# Designing a minibinder for an AraC-type domain

The target is an AraC-type arabinose-binding/dimerisation domain-containing protein from Xanthomonadaceae.

Target sequence: MKTRLSLLLAALAATTLVPAAAHEPPATSAPAPRLADLAPPADGASERKVTPIGQYGATRVMQLQLKAGTTMPAHAAPERVLVVVLAGRGSFGFGTEQVPLHGRQVLHMAPGEEHSVNAETDLDLLLVRIDEATSD

Starting binder sequence: MKKKLKLVDTLKVKDSTYFIYKDEDGDYQVIQRKGKRELPYDVEGLKTVRSVLRALAKYPYNKYDDKASLRAVHKGKEMPLKDFLKLVQ

The predicted pose of the binder on its target:
Amino acid sequence: MKTRLSLLLAALAATTLVPAAAHEPPATSAPAPRLADLAPPADGASERKVTPIGQYGATRVMQLQLKAGTTMPAHAAPERVLVVVLAGRGSFGFGTEQVPLHGRQVLHMAPGEEHSVNAETDLDLLLVRIDEATSD
Amino acid sequence: MKKKLKLVDTLKVKDSTYFIYKDEDGDYQVIQRKGKRELPYDVEGLKTVRSVLRALAKYPYNKYDDKASLRAVHKGKEMPLKDFLKLVQ
């Protein structure tokens, strides 16, 4: 089926729509493992690496690893996102506000909230993306 | 090297115009324009234009917006946002 998770995140890492080498195909089914290992520290081959972890109903969990010096320009998304900083240092930008990050923090972004990301070191993030569907 | 994008729809809500493109791989790419700024809008995992439109129309609501006063412009037609949401459910 599709392996477009990496391509979309590559587009988010660029200022505009950038062709990406999407090499981490997600599973065609929606796996929901009870327990999953996270990816080990990236070896620095890619500016950005996305590892799908699981789909738990309306919640997607993925790991985002950014090489030091990587910038993701301003963008937005429809999900509510919790960003768990697993390791490294960097910052998220919200308009004129810059929020420095380090390990052992959780950052919250509301649906549609514009943000940017800068990795000062190799930055290892777990993204919990919650699709807040309207109840009927 | 840029991939070719085909514009397949647009939606205007509040101060934003959303340009919905389909790329050569069949995935959707969305650009949010606010004034002179253009921002990527992450619609990964959405597989139809209808689902993309629904996601875009749900976002403008917040505690400071009067949802009844918000309007959508789609294919040249202006309507209350809540009516548009009904069309794309």

All structures and outcomes here come from computational prediction and assessment of the interface, not from measurement.

## D27E/A57G/H74Y

This triple mutant is predicted to bind far better than the starting design, which cannot be placed reliably on the target. The swaps lie in the binder's third strand, first helix and fifth strand, respectively. No new side chain makes a lasting target contact, so the effect is probably indirect, and no single swap can be credited. The mutant becomes the parent, the design on which further swaps are made.

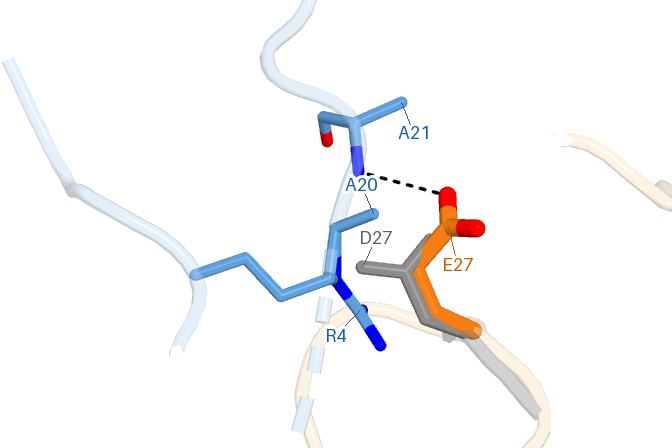
D27E near target R4, A20 and A21, with the old side chain gray, the new one orange and target residues blue. Dashes in these pictures mark polar contacts in a single prediction; the text follows the consensus of the predictions, so the two can differ.

## L39K

Predicted affinity is much lower. In the parent, L39 on the fourth strand rests against target A74, H75 and E114, while the lysine mutant has no dependable docking position. Although lysine could in principle pair with E114, the site seems to prefer leucine's branched, nonpolar shape. The parent stays.

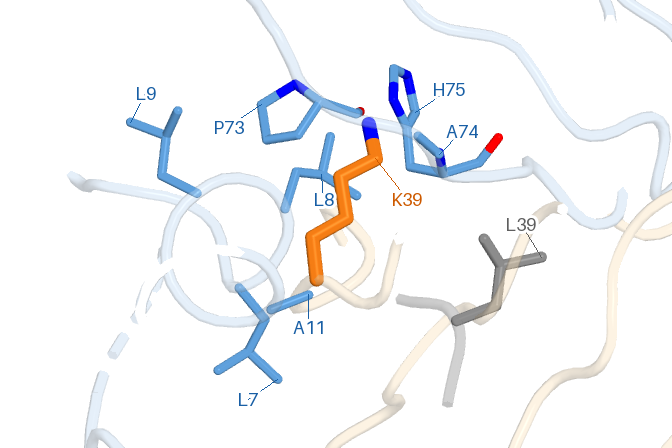
L39K with target residues including P73, A74 and H75.

## E44R

The modelled interface deteriorates sharply. The binder's loop residue E44 lies against target V50 and M62, and its backbone hydrogen-bonds to target R60. With arginine, the complex no longer has a well-defined arrangement. This part of the target carries R48, R60 and R129, so charge repulsion is a plausible cause. E44 is retained.

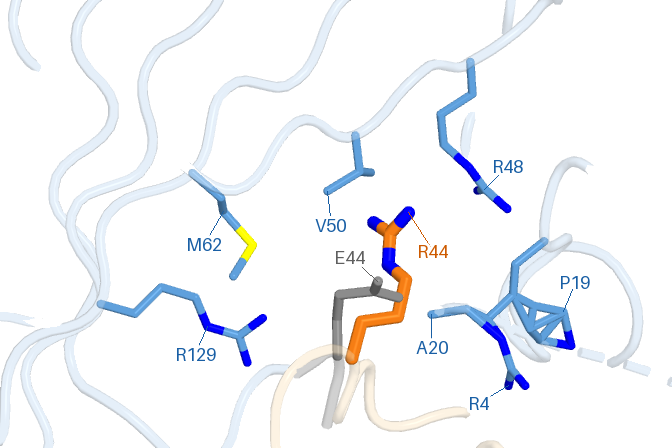
E44R with target residues including R48, V50, M62 and R129.

## K3E/Y28F/E44R

This mutant is also predicted to bind far worse, and is dropped. Neither K3, in a binder loop, nor Y28, in the third strand, holds the target in the parent. E44R alone is enough to leave the docking uncertain, and the added swaps do not rescue it.

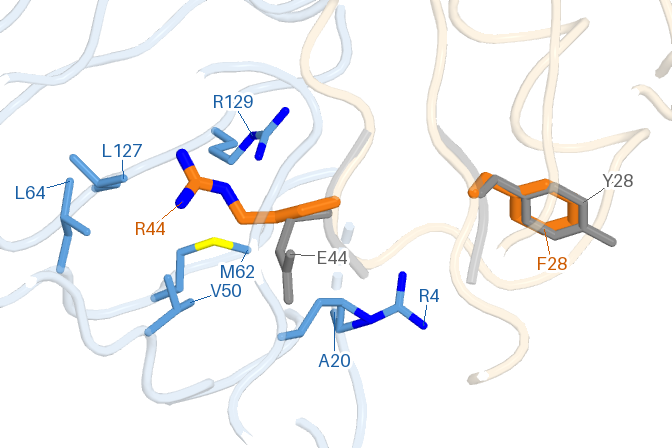
E44R and Y28F with target residues including V50, M62 and R129.

## L5G/L39I/L85N

These swaps are predicted to diminish binding greatly. On the binder, I39 still meets target H75 and E114 but misses A74. Glycine in the first strand removes L5's faint touch on target L7, and asparagine in the second helix gives up L85's contact with target T134.

The binder shifts, and its M1, D42 and E44 find target R4, L9 and L12, respectively. However, E44 leaves V50 and M62, and D42 loses its backbone hydrogen bond to R129. The new contacts apparently do not compensate, though the blame cannot be divided among the swaps. None is kept.

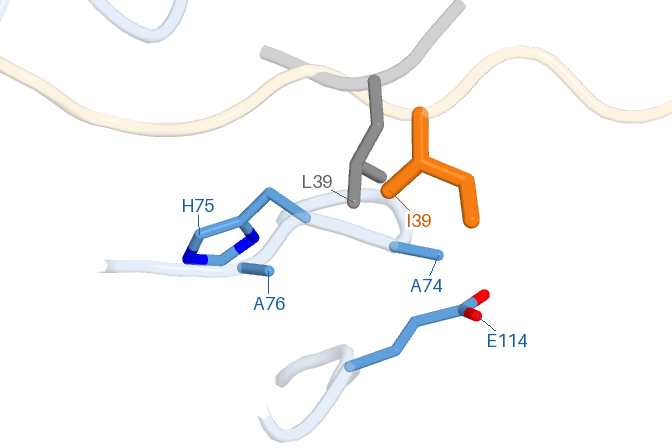
L39I with target A74, H75, A76 and E114.

## Y41R

With arginine here, predicted affinity is far lower. The parent's Y41, in a loop, lays its ring against target A76, A77, P78 and G112, whereas the mutant cannot be docked with confidence. Alanine, proline and glycine offer a largely nonpolar surface, which probably suits a flat ring better than a flexible, charged chain. The parent is unchanged.

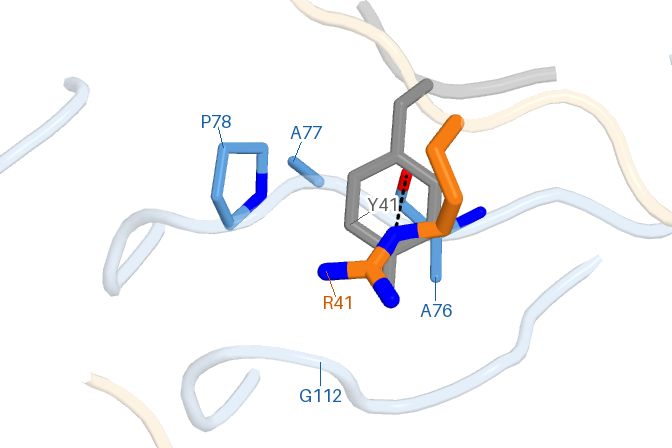
Y41R with target A76, A77, P78 and G112.

## K4V

The mutant is predicted to bind worse and is set aside. Neither lysine nor valine at this binder loop position keeps hold of the target. The binder moves, but the contacts do not explain the decline.

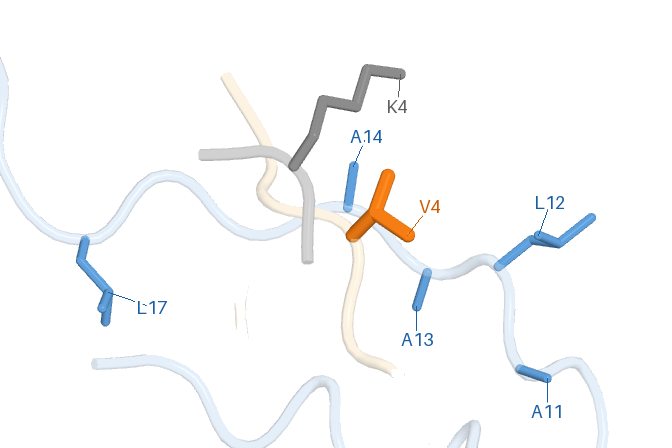
K4V near target A11, L12, A13, A14 and L17.

## K2E/V30H/E44P

The modelled interface deteriorates badly, leaving the binder's placement unresolved. In the parent, loop residue K2 makes no persistent contact, and V30 in the third strand only grazes target L7. Proline at 44 removes the glutamate that lies against V50 and M62, and constrains a backbone that hydrogen-bonds to target R60. That makes E44P a likely, though unproven, cause. The parent stands.

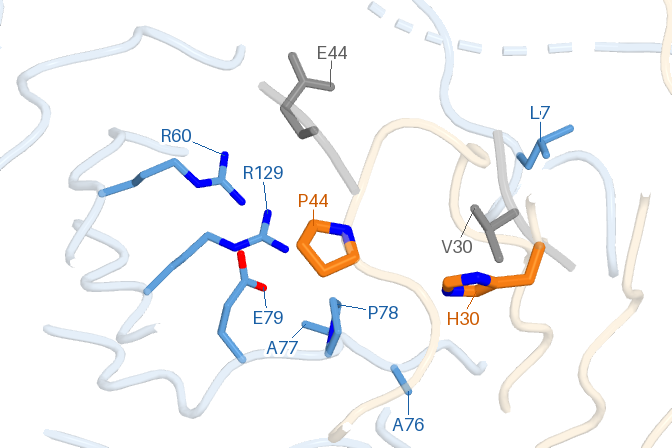
E44P and V30H with target residues including L7, R60 and R129.

## L39Q/Y41G/E44A

Together, these swaps are predicted to diminish binding severely, and no reliable complex emerges. Glutamine brings a polar group to the binder position facing target A74 and H75, glycine removes the ring beside P78, and alanine shortens the reach toward V50 and M62. Any of these could matter, and all are discarded.

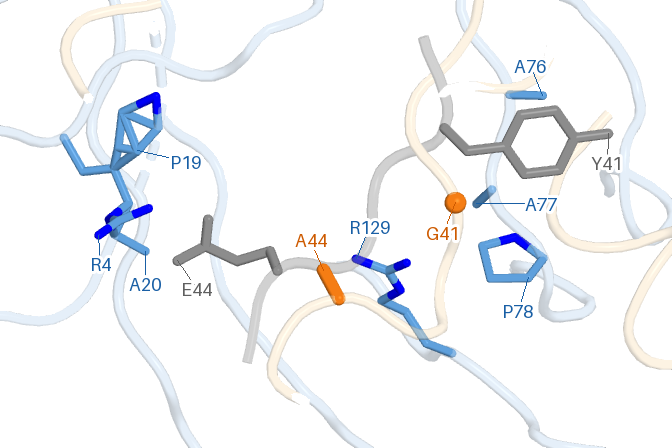
E44A and Y41G with target residues including A76, A77, P78 and R129.

## L5F/D25E/E44Q

Predicted affinity is much lower than the parent's. The binder's F5 meets target S6, where leucine brushed L7, and loop position 25 stays out of contact. Q44 preserves the backbone hydrogen bond to target R60 but loses V50 and M62, and binder L46 leaves R60 as the binder shifts. Glutamine is close to glutamate in size, which hints that the negative charge matters, although the other swaps cloud the comparison. The mutant is not kept.

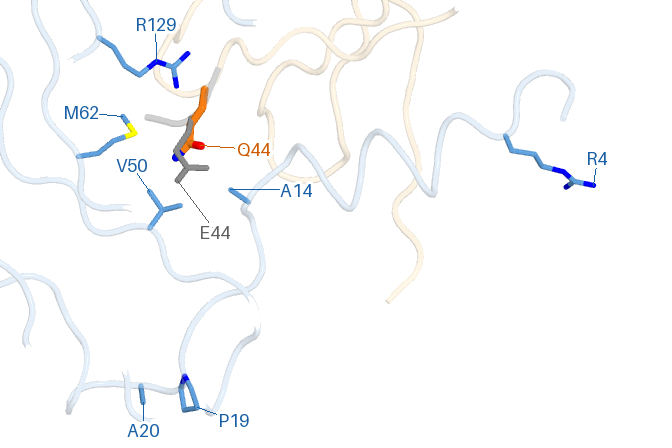
E44Q with target residues including V50, M62 and R129.

## Y41F

Removing the tyrosine hydroxyl is predicted to boost binding. The binder's F41 covers the same target residues, A76, A77, P78 and G112, and a plain ring may suit this nonpolar patch better.

The binder also resettles. Its K58 hydrogen-bonds to the backbone of target E132, Y59 reaches G112 and Y61 reaches T134, while P40 loses contact with H75. The gain may therefore come partly from better seating of the first helix. This mutant is the new parent.

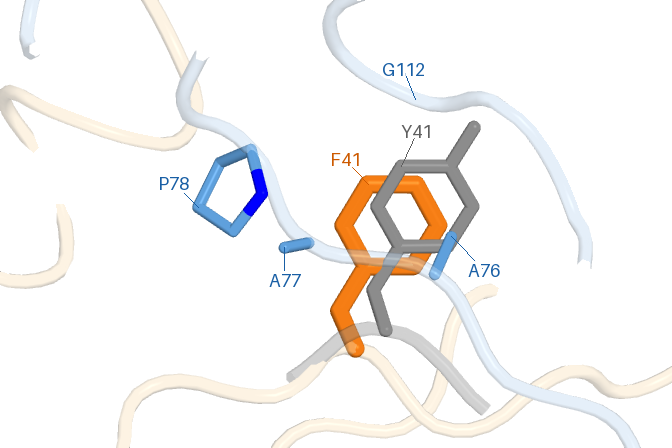
Y41F with target A76, A77, P78 and G112.

## Q32R

This mutant is predicted to bind much worse. Position 32, in the binder's third strand, has no stable target contact with either side chain. The binder shifts and its P40 regains target H75, which does not account for so large a loss. Q32 stays.

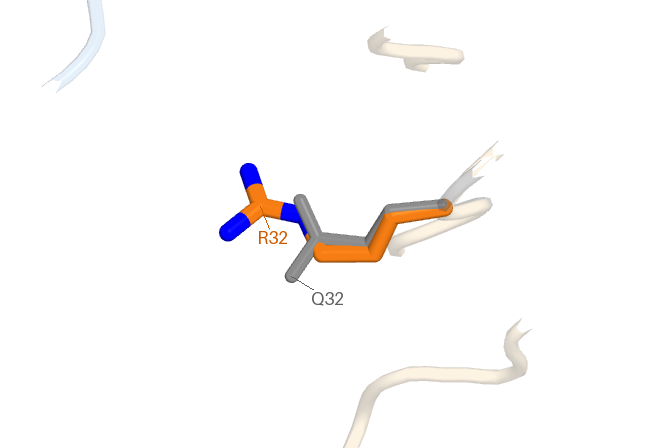
Q32R, with no target residue near enough to be drawn.

## L39F/R54I/K82A

The modelled interface deteriorates greatly, and the docking becomes uncertain. The parent's R54, in the first helix, and K82, in the second, only skim target D131 and D136, but replacing them removes positive charge near these acidic residues. Phenylalanine may also be too bulky for leucine's place against target A74, H75 and E114. These effects cannot be separated, and the parent is retained.

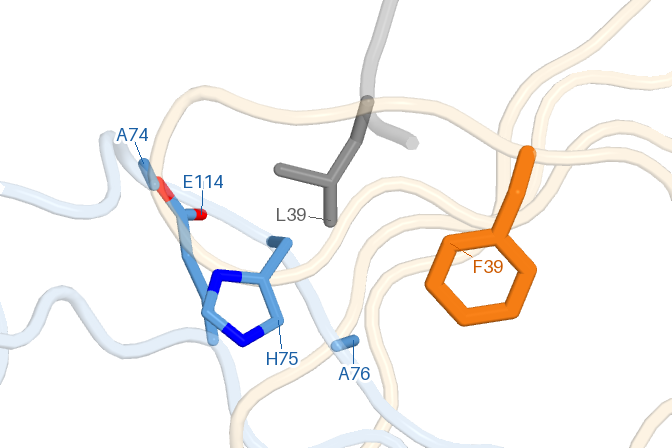
L39F with target A74, H75, A76 and E114.

## A55Q

Predicted affinity is far lower with glutamine. A55, in the binder's first helix, sits against target P78. Q55 keeps that contact and also touches and hydrogen-bonds to target E79. Yet the binder shifts, bringing its L39 against A76 and breaking the bond from K58 to the backbone of target E132. The longer side chain probably disturbs the helix's seating, so an added hydrogen bond need not be a net gain. Alanine is kept.

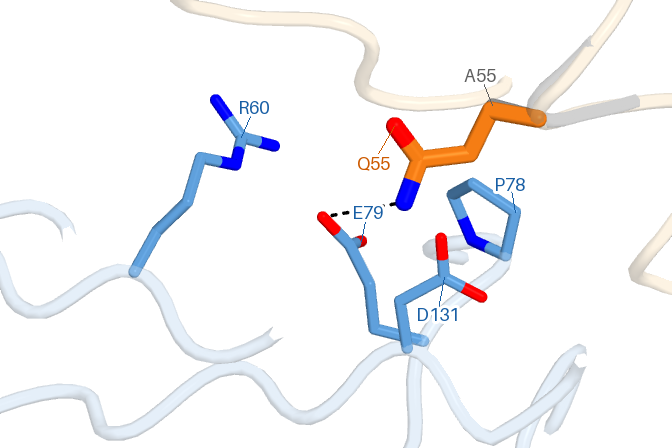
A55Q with target R60, P78, E79 and D131.

## F41W

The larger ring is predicted to diminish binding markedly. W41 still covers target A76, A77, P78 and G112, but the binder moves. Its P40 regains H75, while E44 loses V50, L46 loses R60 and Y59 loses P78. Tryptophan seems to fit this patch only at the expense of neighbouring contacts, so F41 remains.

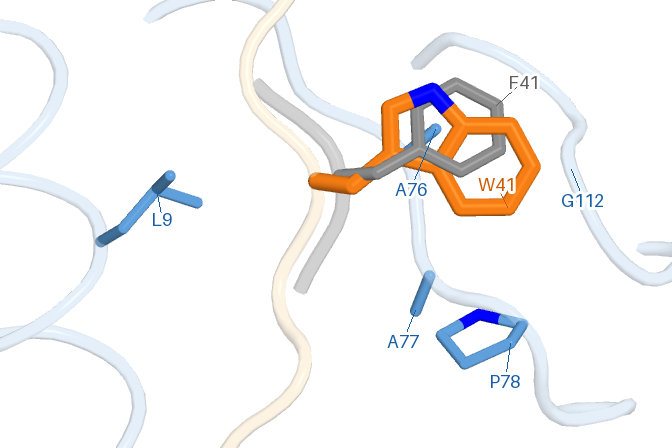
F41W with target L9, A76, A77, P78 and G112.

## P60E

The modelled interface improves. Neither proline nor glutamate at this position in the binder's first helix steadily touches the target, but the binder adjusts and its K67 gains a hydrogen bond to target S135. Proline lacks the backbone NH used in helical hydrogen bonding, so replacing it may let the helix and following loop settle more favorably. The swap is carried forward.

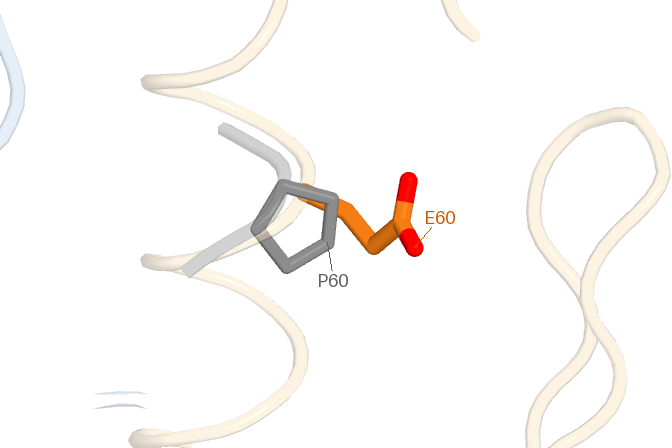
P60E, with no target residue close enough to appear.

## The resulting design

The best design overall carries D27E/Y41F/A57G/P60E/H74Y. It is predicted to bind far better than the starting design, with a confidently modelled interface.

Final binder sequence: MKKKLKLVDTLKVKDSTYFIYKDEDGEYQVIQRKGKRELPFDVEGLKTVRSVLRALGKYEYNKYDDKASLRAVYKGKEMPLKDFLKLVQ

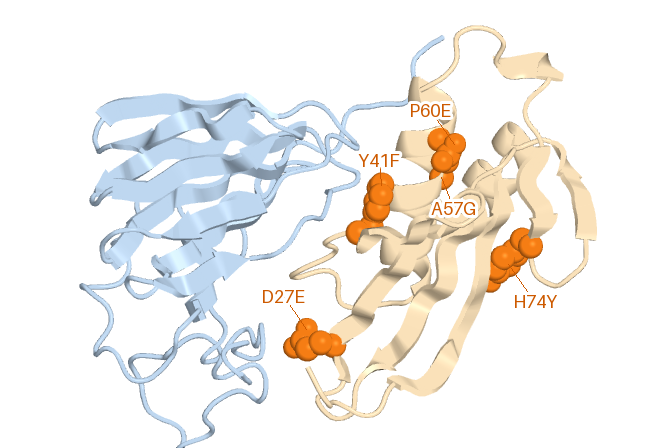
The whole final complex, with the target pale blue, the binder pale orange and side chains that differ from the start as orange spheres.

## What this target wants from a binder

The predictions favor a binder whose fourth strand and following loop lie along target A74 to P78, with binder P40 and D42 forming backbone hydrogen bonds to A76. Position 39 does best with leucine against target A74, H75 and E114. Position 41 does best with phenylalanine against A76, A77, P78 and G112: tyrosine is less favorable, and tryptophan and arginine much less so.

Acidic side chains suit the target's nearby arginines. In the final model, binder D42 forms a salt bridge with R129, and E44 forms one with R48 while lying against V50 and M62. Binder L46 rests on target R60, and Q29 hydrogen-bonds to R4.

In the binder's first helix, the models favor a small A55 beside target P78, with Y59 against P78, P111 and G112, and Y61 against T134. Binder K58 pairs with target D131 and bonds to the E132 backbone, while N62 and the loop residue K67 hydrogen-bond to S135.

The predictions argue against positive charge at binder positions 39, 41 and 44, and against extra bulk at 41 or 55. Positions without direct contacts also need care: the models favor glutamate over proline at 60, and disfavor K4V and especially Q32R.